Engineer: A lone tryptophan sits on a strand in this mostly helical site, among leucines, alanines and scattered charges. The target is FlhC, a flagellar transcriptional activator from Chromatiaceae.

The target sequence is MPDPHLARHDAETLALALLRHGARVGVVHWATGLKSTVLAGWYRQLHGRAPPRGPLPDSAGSMIRTRTEHAAASLFGVVYAEHRRDGALGRMIDPQGLVRAYELYLALIDGPHAGVLGINQAWIVARDLRAGLAAIAWCPSCEAPYIAMRDAILIGCPLCALYARAGGRVSPRRAGHSDATSR

The starting minibinder, with three helices, is NRLKRYLKLTILVLFLAVEDGKYTLSEEELDDFMERIDKILEENPGITEEEADEIRQEAKDTVEEMKERIRRR

In silico complex, binder last:
């Protein structure tokens, strides 16, 4: 049985971490159980403006429209999947794991490019991984993990897509290494 | 090795951002990226020196390729 004072403290600590990253009040309410009016007040104190309203994307597949976004979502998703914990109740998403994974993502990306994936988009990725609407896949050609998403326009490994287009120094060894099977 | 996979994916995101024209990177920002790689490797005790050297070399090679593309533009 968790101590109510420690549980409240932990919930408030998590809420502030999420709000500092710009998480929607609805995401923070879901993650912490704290009242939306309290969270909206904290958002305003932290950011100097009202929290944004409106719906979040229905799915990672509908949200991710560019190869860069797909690569960023893949980085976050791999980190999250490897570092998440099941909660005591076996819940769908690990909110502490979400924050830890997002903060590692930011440390890895750092600077102006961090905006490729925001915390709300990271939450959508985490949600879809739990729900089975997204999964970690491994590319046989470039050996990179990536997010495979249901109903996605972007199908297949973002590294192979880059290699075919740019010819850069990213890890694929040969363009024709993978089998011709679809995803 | 988890850290190696994460750094390879990080390099991919940065390279794609430049190639897609969504972001402009300067040579100074690429040098800053190399410094960040060194800091992450120093702060991660779970990686061997050989693994760290491989990651540094892969990052260096990618950064030099990106710098060459900037110079050609």
């Amino acid at each position: 049985m968790p101590d109510p004072h420690l549980a409240r403290h932990d919930a408030e600590t998590l809420a502030l971490a999420l709000l500092r990253h710009g998480a929607r009040v609805g995401v923070v309410h879901w993650a912490t159980g704290l009242k939306s009016t309290v969270l909206a007040g904290w958002y305003r104190q932290l950011h100097g403006r009202a929290p944004p309203r409106g719906p979040l994307p229905d799915s990672a597949g509908s949200m991710i429209r560019t190869r860069t976004e797909h690569a960023a979502a893949s980085l976050f998703g791999v980190v999250y999947a490897e570092h998440r914990r099941d909660g005591a109740l076996g819940r769908m998403i690990d909110p502490q794991g979400l924050v830890r994974a997002y903060e590692l993502y930011l440390a890895l990306i750092d600077g102006p490019h961090a905006g490729v994936l925001g915390i709300n988009q990271a939450w959508i990725v985490a949600r879809d991984l739990r729900a089975g609407l997204a999964a970690i896949a491994w590319c046989p050609s470039c050996e990179a993990p990536y997010i495979a998403m249901r109903d996605a326009i972007l199908i297949g490994c973002p590294l192979c897509a880059l290699y075919a287009r740019a010819g850069g120094r990213v890890s694929p060894r040969r363009a024709g290494h993978s089998d011709a099977t679809s995803r | 090795n988890r850290l190696k996979r994460y750094l390879k994916l990080t390099i991919l995101v940065l390279f794609l951002a430049v190639e897609d024209g969504k972001y402009t990177l300067s040579e100074e920002e690429l040098d800053d990226f190399m410094e960040r790689i060194d800091k992450i490797l120093e702060e991660n005790p779970g990686i061997t020196e050989e693994e760290a050297d491989e990651i540094r070399q892969e990052a260096k090679d990618t950064v030099e390729e990106m710098k060459e593309r900037i110079r050609r533009r």

Analyst: Every structure and outcome here is a model's prediction, with no binding measurements behind it. The starting design, our first parent, has no reliably placed pose on the target.

Engineer: What does R5K+T10I+E19D do in the binder's first helix?

Analyst: That variant is a poorer predicted binder than the parent. It keeps both charges and swaps a hydroxyl for hydrocarbon, but neither design docks convincingly, so contacts cannot say which mutation matters.

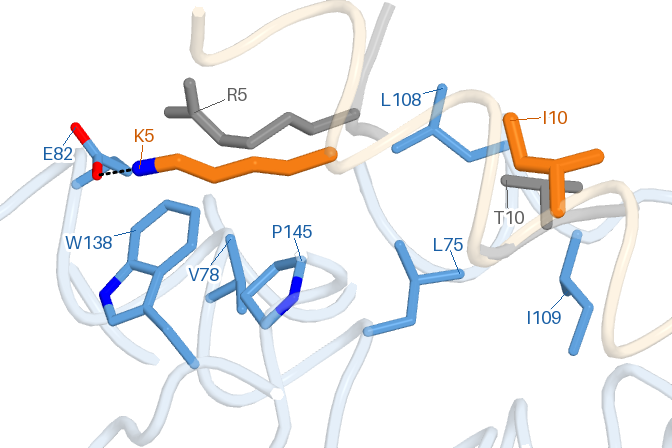
R5K and T10I near target E82, L108 and W138, with old side chains gray, new ones orange and target residues blue. Throughout, dashed lines are the polar contacts of just the one model drawn; some don't hold up in repeat predictions, and the text doesn't count them.

Engineer: And T10I alone?

Analyst: It also scores below the parent. Isoleucine is bulkier and greasier than threonine, but the pose remains too uncertain to explain the drop.

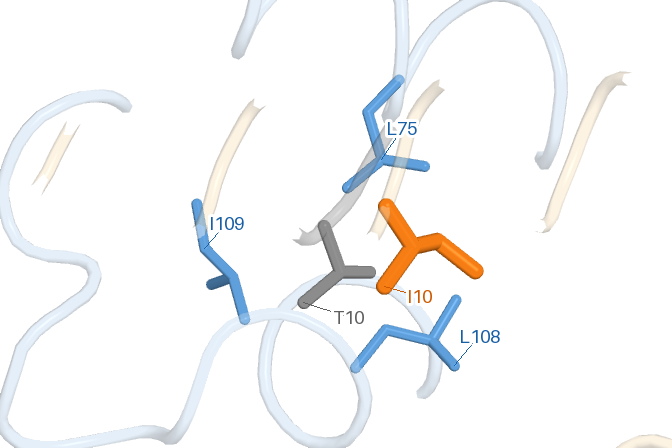
T10I with target L75, L108 and I109.

Engineer: What about T62Q, in the third helix?

Analyst: Predicted binding is essentially unchanged. The longer polar side chain finds no consistent partner on the target, and the starting design remains the parent.

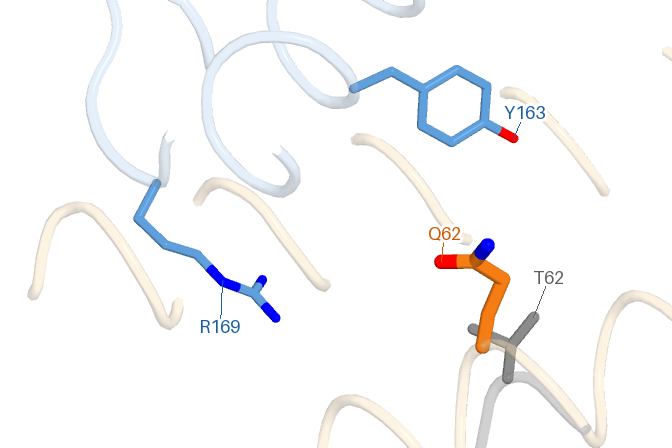
T62Q with target Y163 and R169.

Engineer: How does L16F fare, in the first helix?

Analyst: It is predicted to boost binding greatly. Where the leucine design had no settled pose, F16 lies against target R67, T68 and L162, and its backbone hydrogen-bonds to T68. The broad ring probably anchors the helix by spanning target segments far apart in sequence. This variant becomes the parent.

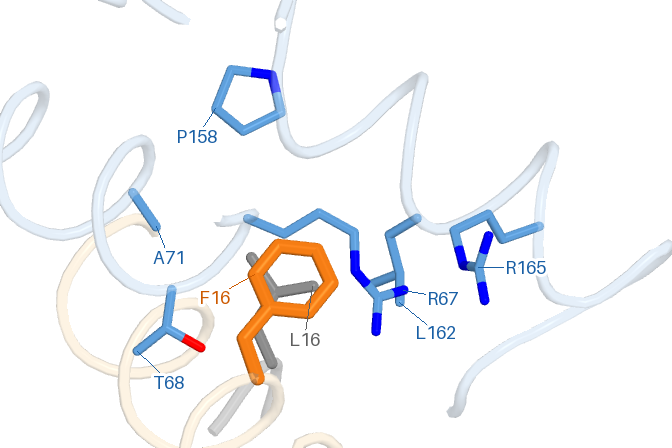
L16F with target R67, T68, L162 and R165.

Engineer: What happens with K8A, on that helix?

Analyst: The modelled interface deteriorates sharply. K8 only grazes target C142, yet with alanine the pose becomes unreliable. The lysine's reach or its charge, near target E143, may matter more than that light contact suggests.

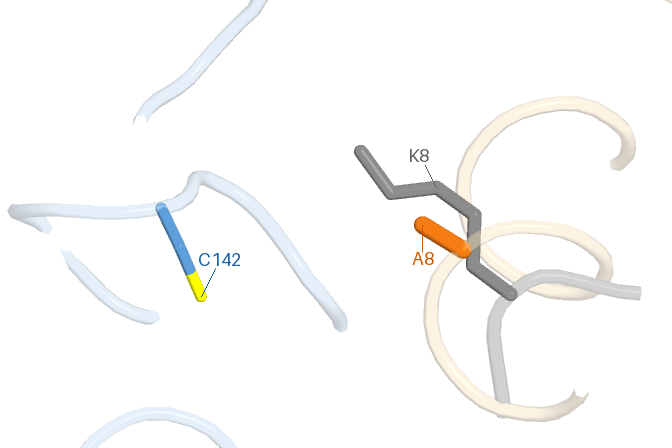
K8A with target C142.

Engineer: And L12R+F15W+Q57T?

Analyst: That scores far below the parent, with no dependable pose. Binder L12 had nestled among target A71, P158, L159 and L162, F15 had leaned on L162, and Q57, in the third helix, had no regular contact. A charge in that oily patch is a plausible cause, as is the larger ring, but their effects cannot be separated.

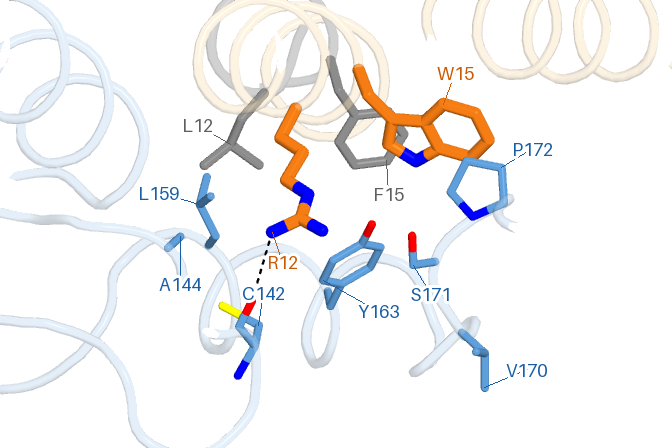
L12R and F15W with target C142, L159, Y163 and V170.

Engineer: What does L12F do alone?

Analyst: It is predicted to impair binding severely. Phenylalanine keeps the position hydrophobic, yet the fit against target A71, P158, L159 and L162 gives way to an uncertain pose. I infer that this patch needs leucine's size and shape as well as its greasiness.

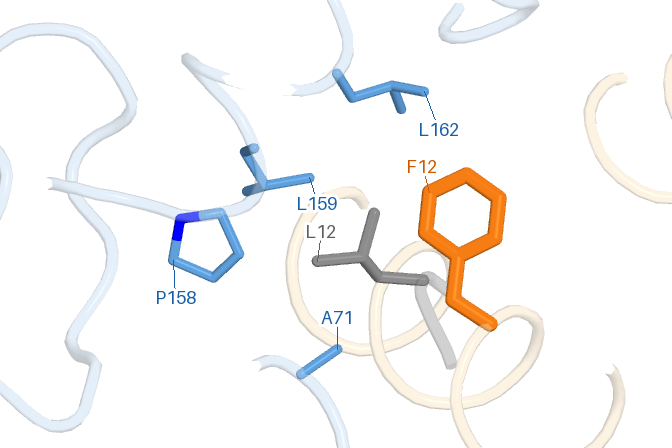
L12F overlaid on the parent's pose, with target A71, P158, L159 and L162.

Engineer: How about R2Y+K8F+L14F, all in the first helix?

Analyst: The variant is a much poorer predicted binder, and its placement is unclear. In the parent, R2 forms a salt bridge with target E82, while K8 and L14 brush target C142 and H113. The aromatics remove that bridge and two positive charges, though no single mutation can be blamed.

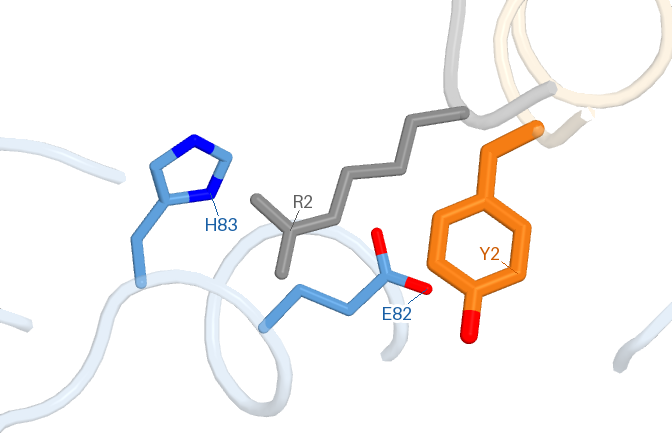
R2Y overlaid on the parent's pose, with target E82 and H83.

Engineer: And R56S, in the third helix?

Analyst: It is predicted to diminish binding greatly, leaving no trustworthy pose. R56 has no lasting target contact, so the interface does not explain this. Serine favors helices less than arginine does and might unsettle the binder's fold.

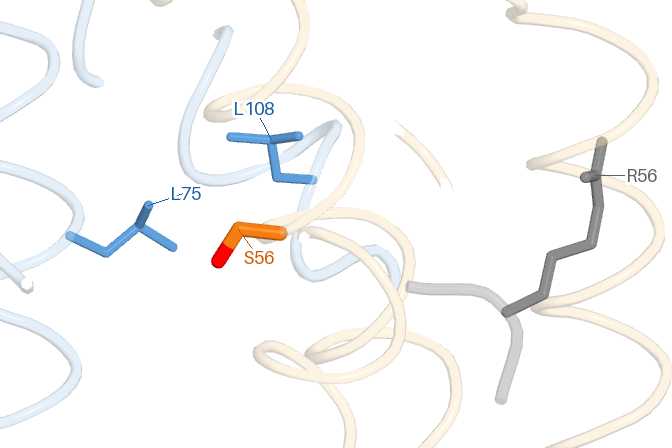
R56S overlaid on the parent's pose, with target L75 and L108.

Engineer: What comes of T10I+Q57A+T62Y?

Analyst: The modelled interface deteriorates badly, and the docking becomes uncertain. Binder T10 had rested on target L108 and I109, while Q57 and T62 had no steady partners. T10I's earlier showing makes it a suspect, perhaps through crowding, but it is not isolated here.

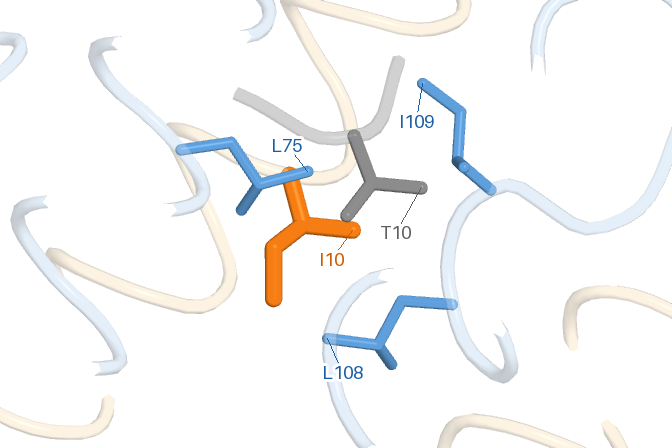
T10I with target L75, L108 and I109.

Engineer: What about E19I, late in the first helix?

Analyst: It scores well below the parent. E19 only skims target R67 and L162, but isoleucine leaves no clear pose. With target R67 and R165 nearby, the negative charge may be what counts.

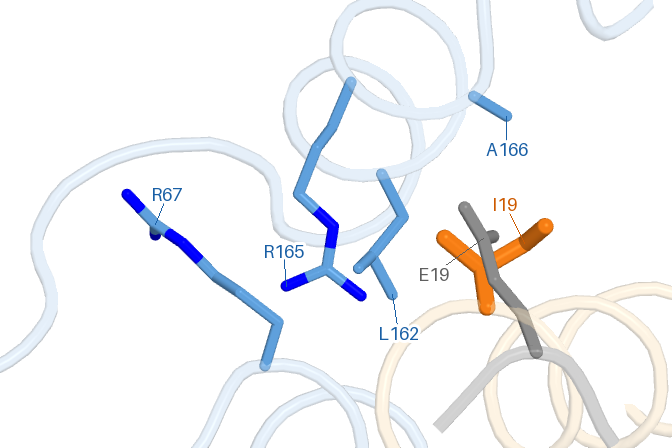
E19I with target R67, L162, R165 and A166.

Engineer: And F15L, one turn earlier?

Analyst: That is a far poorer predicted binder. F15 sits against target L162, and with leucine the complex is no longer well defined. Perhaps the ring's particular shape is needed, since the variant containing the larger tryptophan also lost its pose.

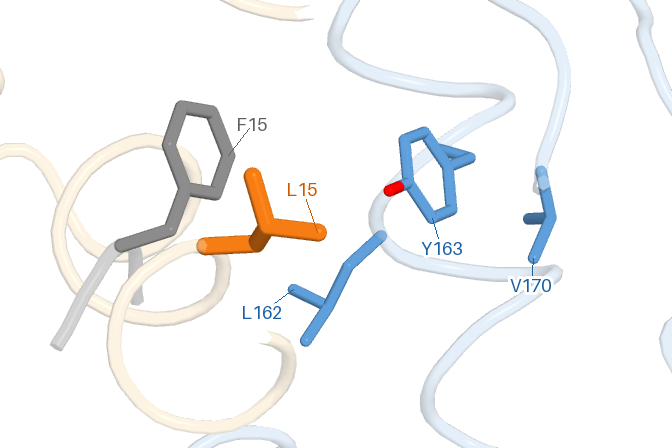
F15L with target L162, Y163 and V170.

Engineer: How does E19Y compare?

Analyst: It is predicted to impair binding heavily. The light touch on target R67 and L162 again gives way to an unreliable pose. Tyrosine and isoleucine differ in shape but both remove the charge, which suggests an acid suits this spot. The earlier E19D kept the charge, but came with other mutations on an unplaced parent.

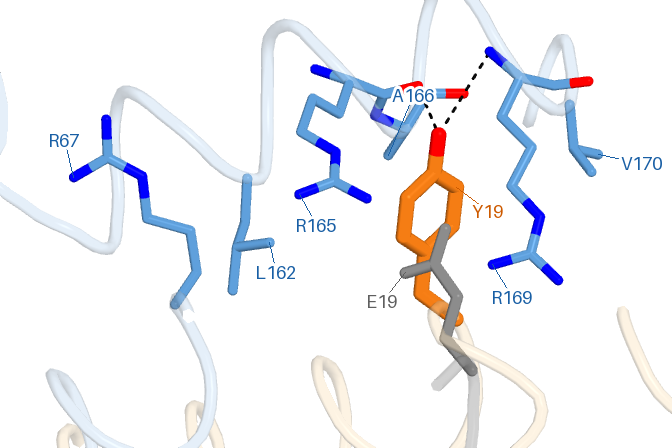
E19Y with target R67, L162, R165 and R169.

Engineer: What does E58L do in the third helix?

Analyst: The modelled interface improves. The glutamate had no consistent contact, whereas leucine lightly meets target Y163 and V170, plausibly a better match for those nonpolar surfaces. Elsewhere, binder R2 and K8 gain hydrogen bonds to the backbones of target E82 and E143 respectively, and K8 settles against L159, while binder Y23 loses its packing on V116. The benefit may therefore come partly from a shift in seating. The new parent carries L16F+E58L.

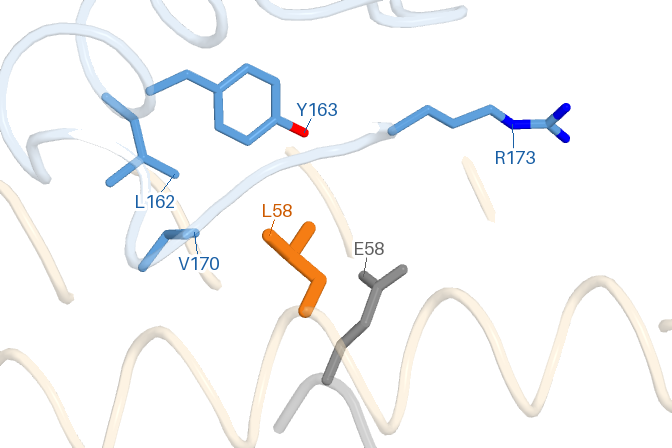
E58L with target L162, Y163, V170 and R173.

Engineer: And V13I+Y23L+T62V?

Analyst: Together they are predicted to improve binding, and all are kept. In the first helix, I13 retains valine's contacts with target A71, A72 and I109, and its extra carbon reaches L75. In the following loop, L23 still lies on target P112 and H113 but lacks tyrosine's hydrogen bond to the V116 backbone. V62 presses on target V170, where threonine only brushed V170 and L162.

Binder Y6, F15 and F16 also gain packing on target L75, A166 and R165 respectively, while binder L9, T10 and L14 lose it on V78, I109 and H113. Snugger hydrophobic contact may explain the gain, but no mutation earns the credit alone.

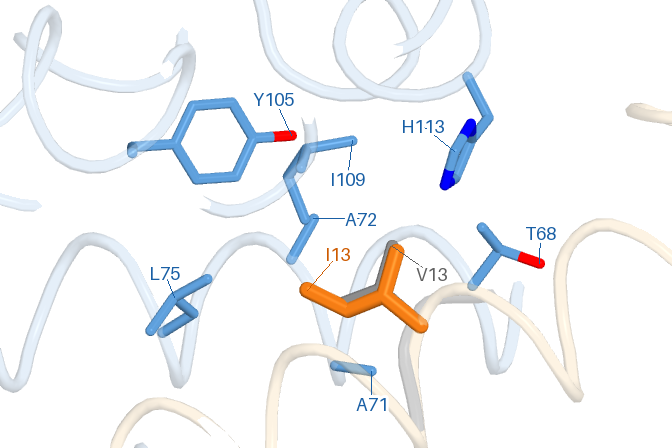
V13I with target A71, A72, L75 and I109.

Engineer: Which design is best overall?

Analyst: The one carrying V13I+L16F+Y23L+E58L+T62V. It is a far better predicted binder than the start, with a confidently modelled interface.

Its sequence is NRLKRYLKLTILILFFAVEDGKLTLSEEELDDFMERIDKILEENPGITEEEADEIRQLAKDVVEEMKERIRRR

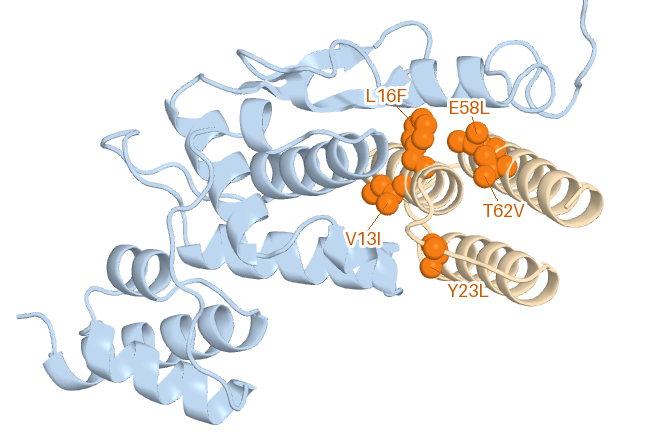
The whole final complex, with the target pale blue, the binder pale orange and side chains that differ from the start as orange spheres.

Engineer: So what does this target want from a binder?

Analyst: The predictions favor a helix with a closely fitted hydrophobic face. Binder F16 supplies a ring between target T68 and L162, with F15 alongside on L162, R165 and A166. Position 12 suits leucine against target P158 and L159, while Y6, L9 and I13 cover the surface around target L75. Aliphatic side chains at 58 and 62 appear to suit the V170 side, although L58 has no clear contact in the final model.

Around that face, they favor complementary charges. Binder R2 and R5 pair with target E82, and R5 also lies on the tryptophan, W138. Binder K4 pairs with target E143, E19 with R165, R36 with D110 and E65 with R169, while K8 bonds to the backbone of target C142 and E143. Binder E54 remains close to the like-charged target E143, a possible weakness left untested.

They argue against phenylalanine at 12, leucine at 15 or 16, isoleucine at 10, and removing the charge at 8 or 19. Even a residue with no steady target contact, such as binder R56, may not be free to change.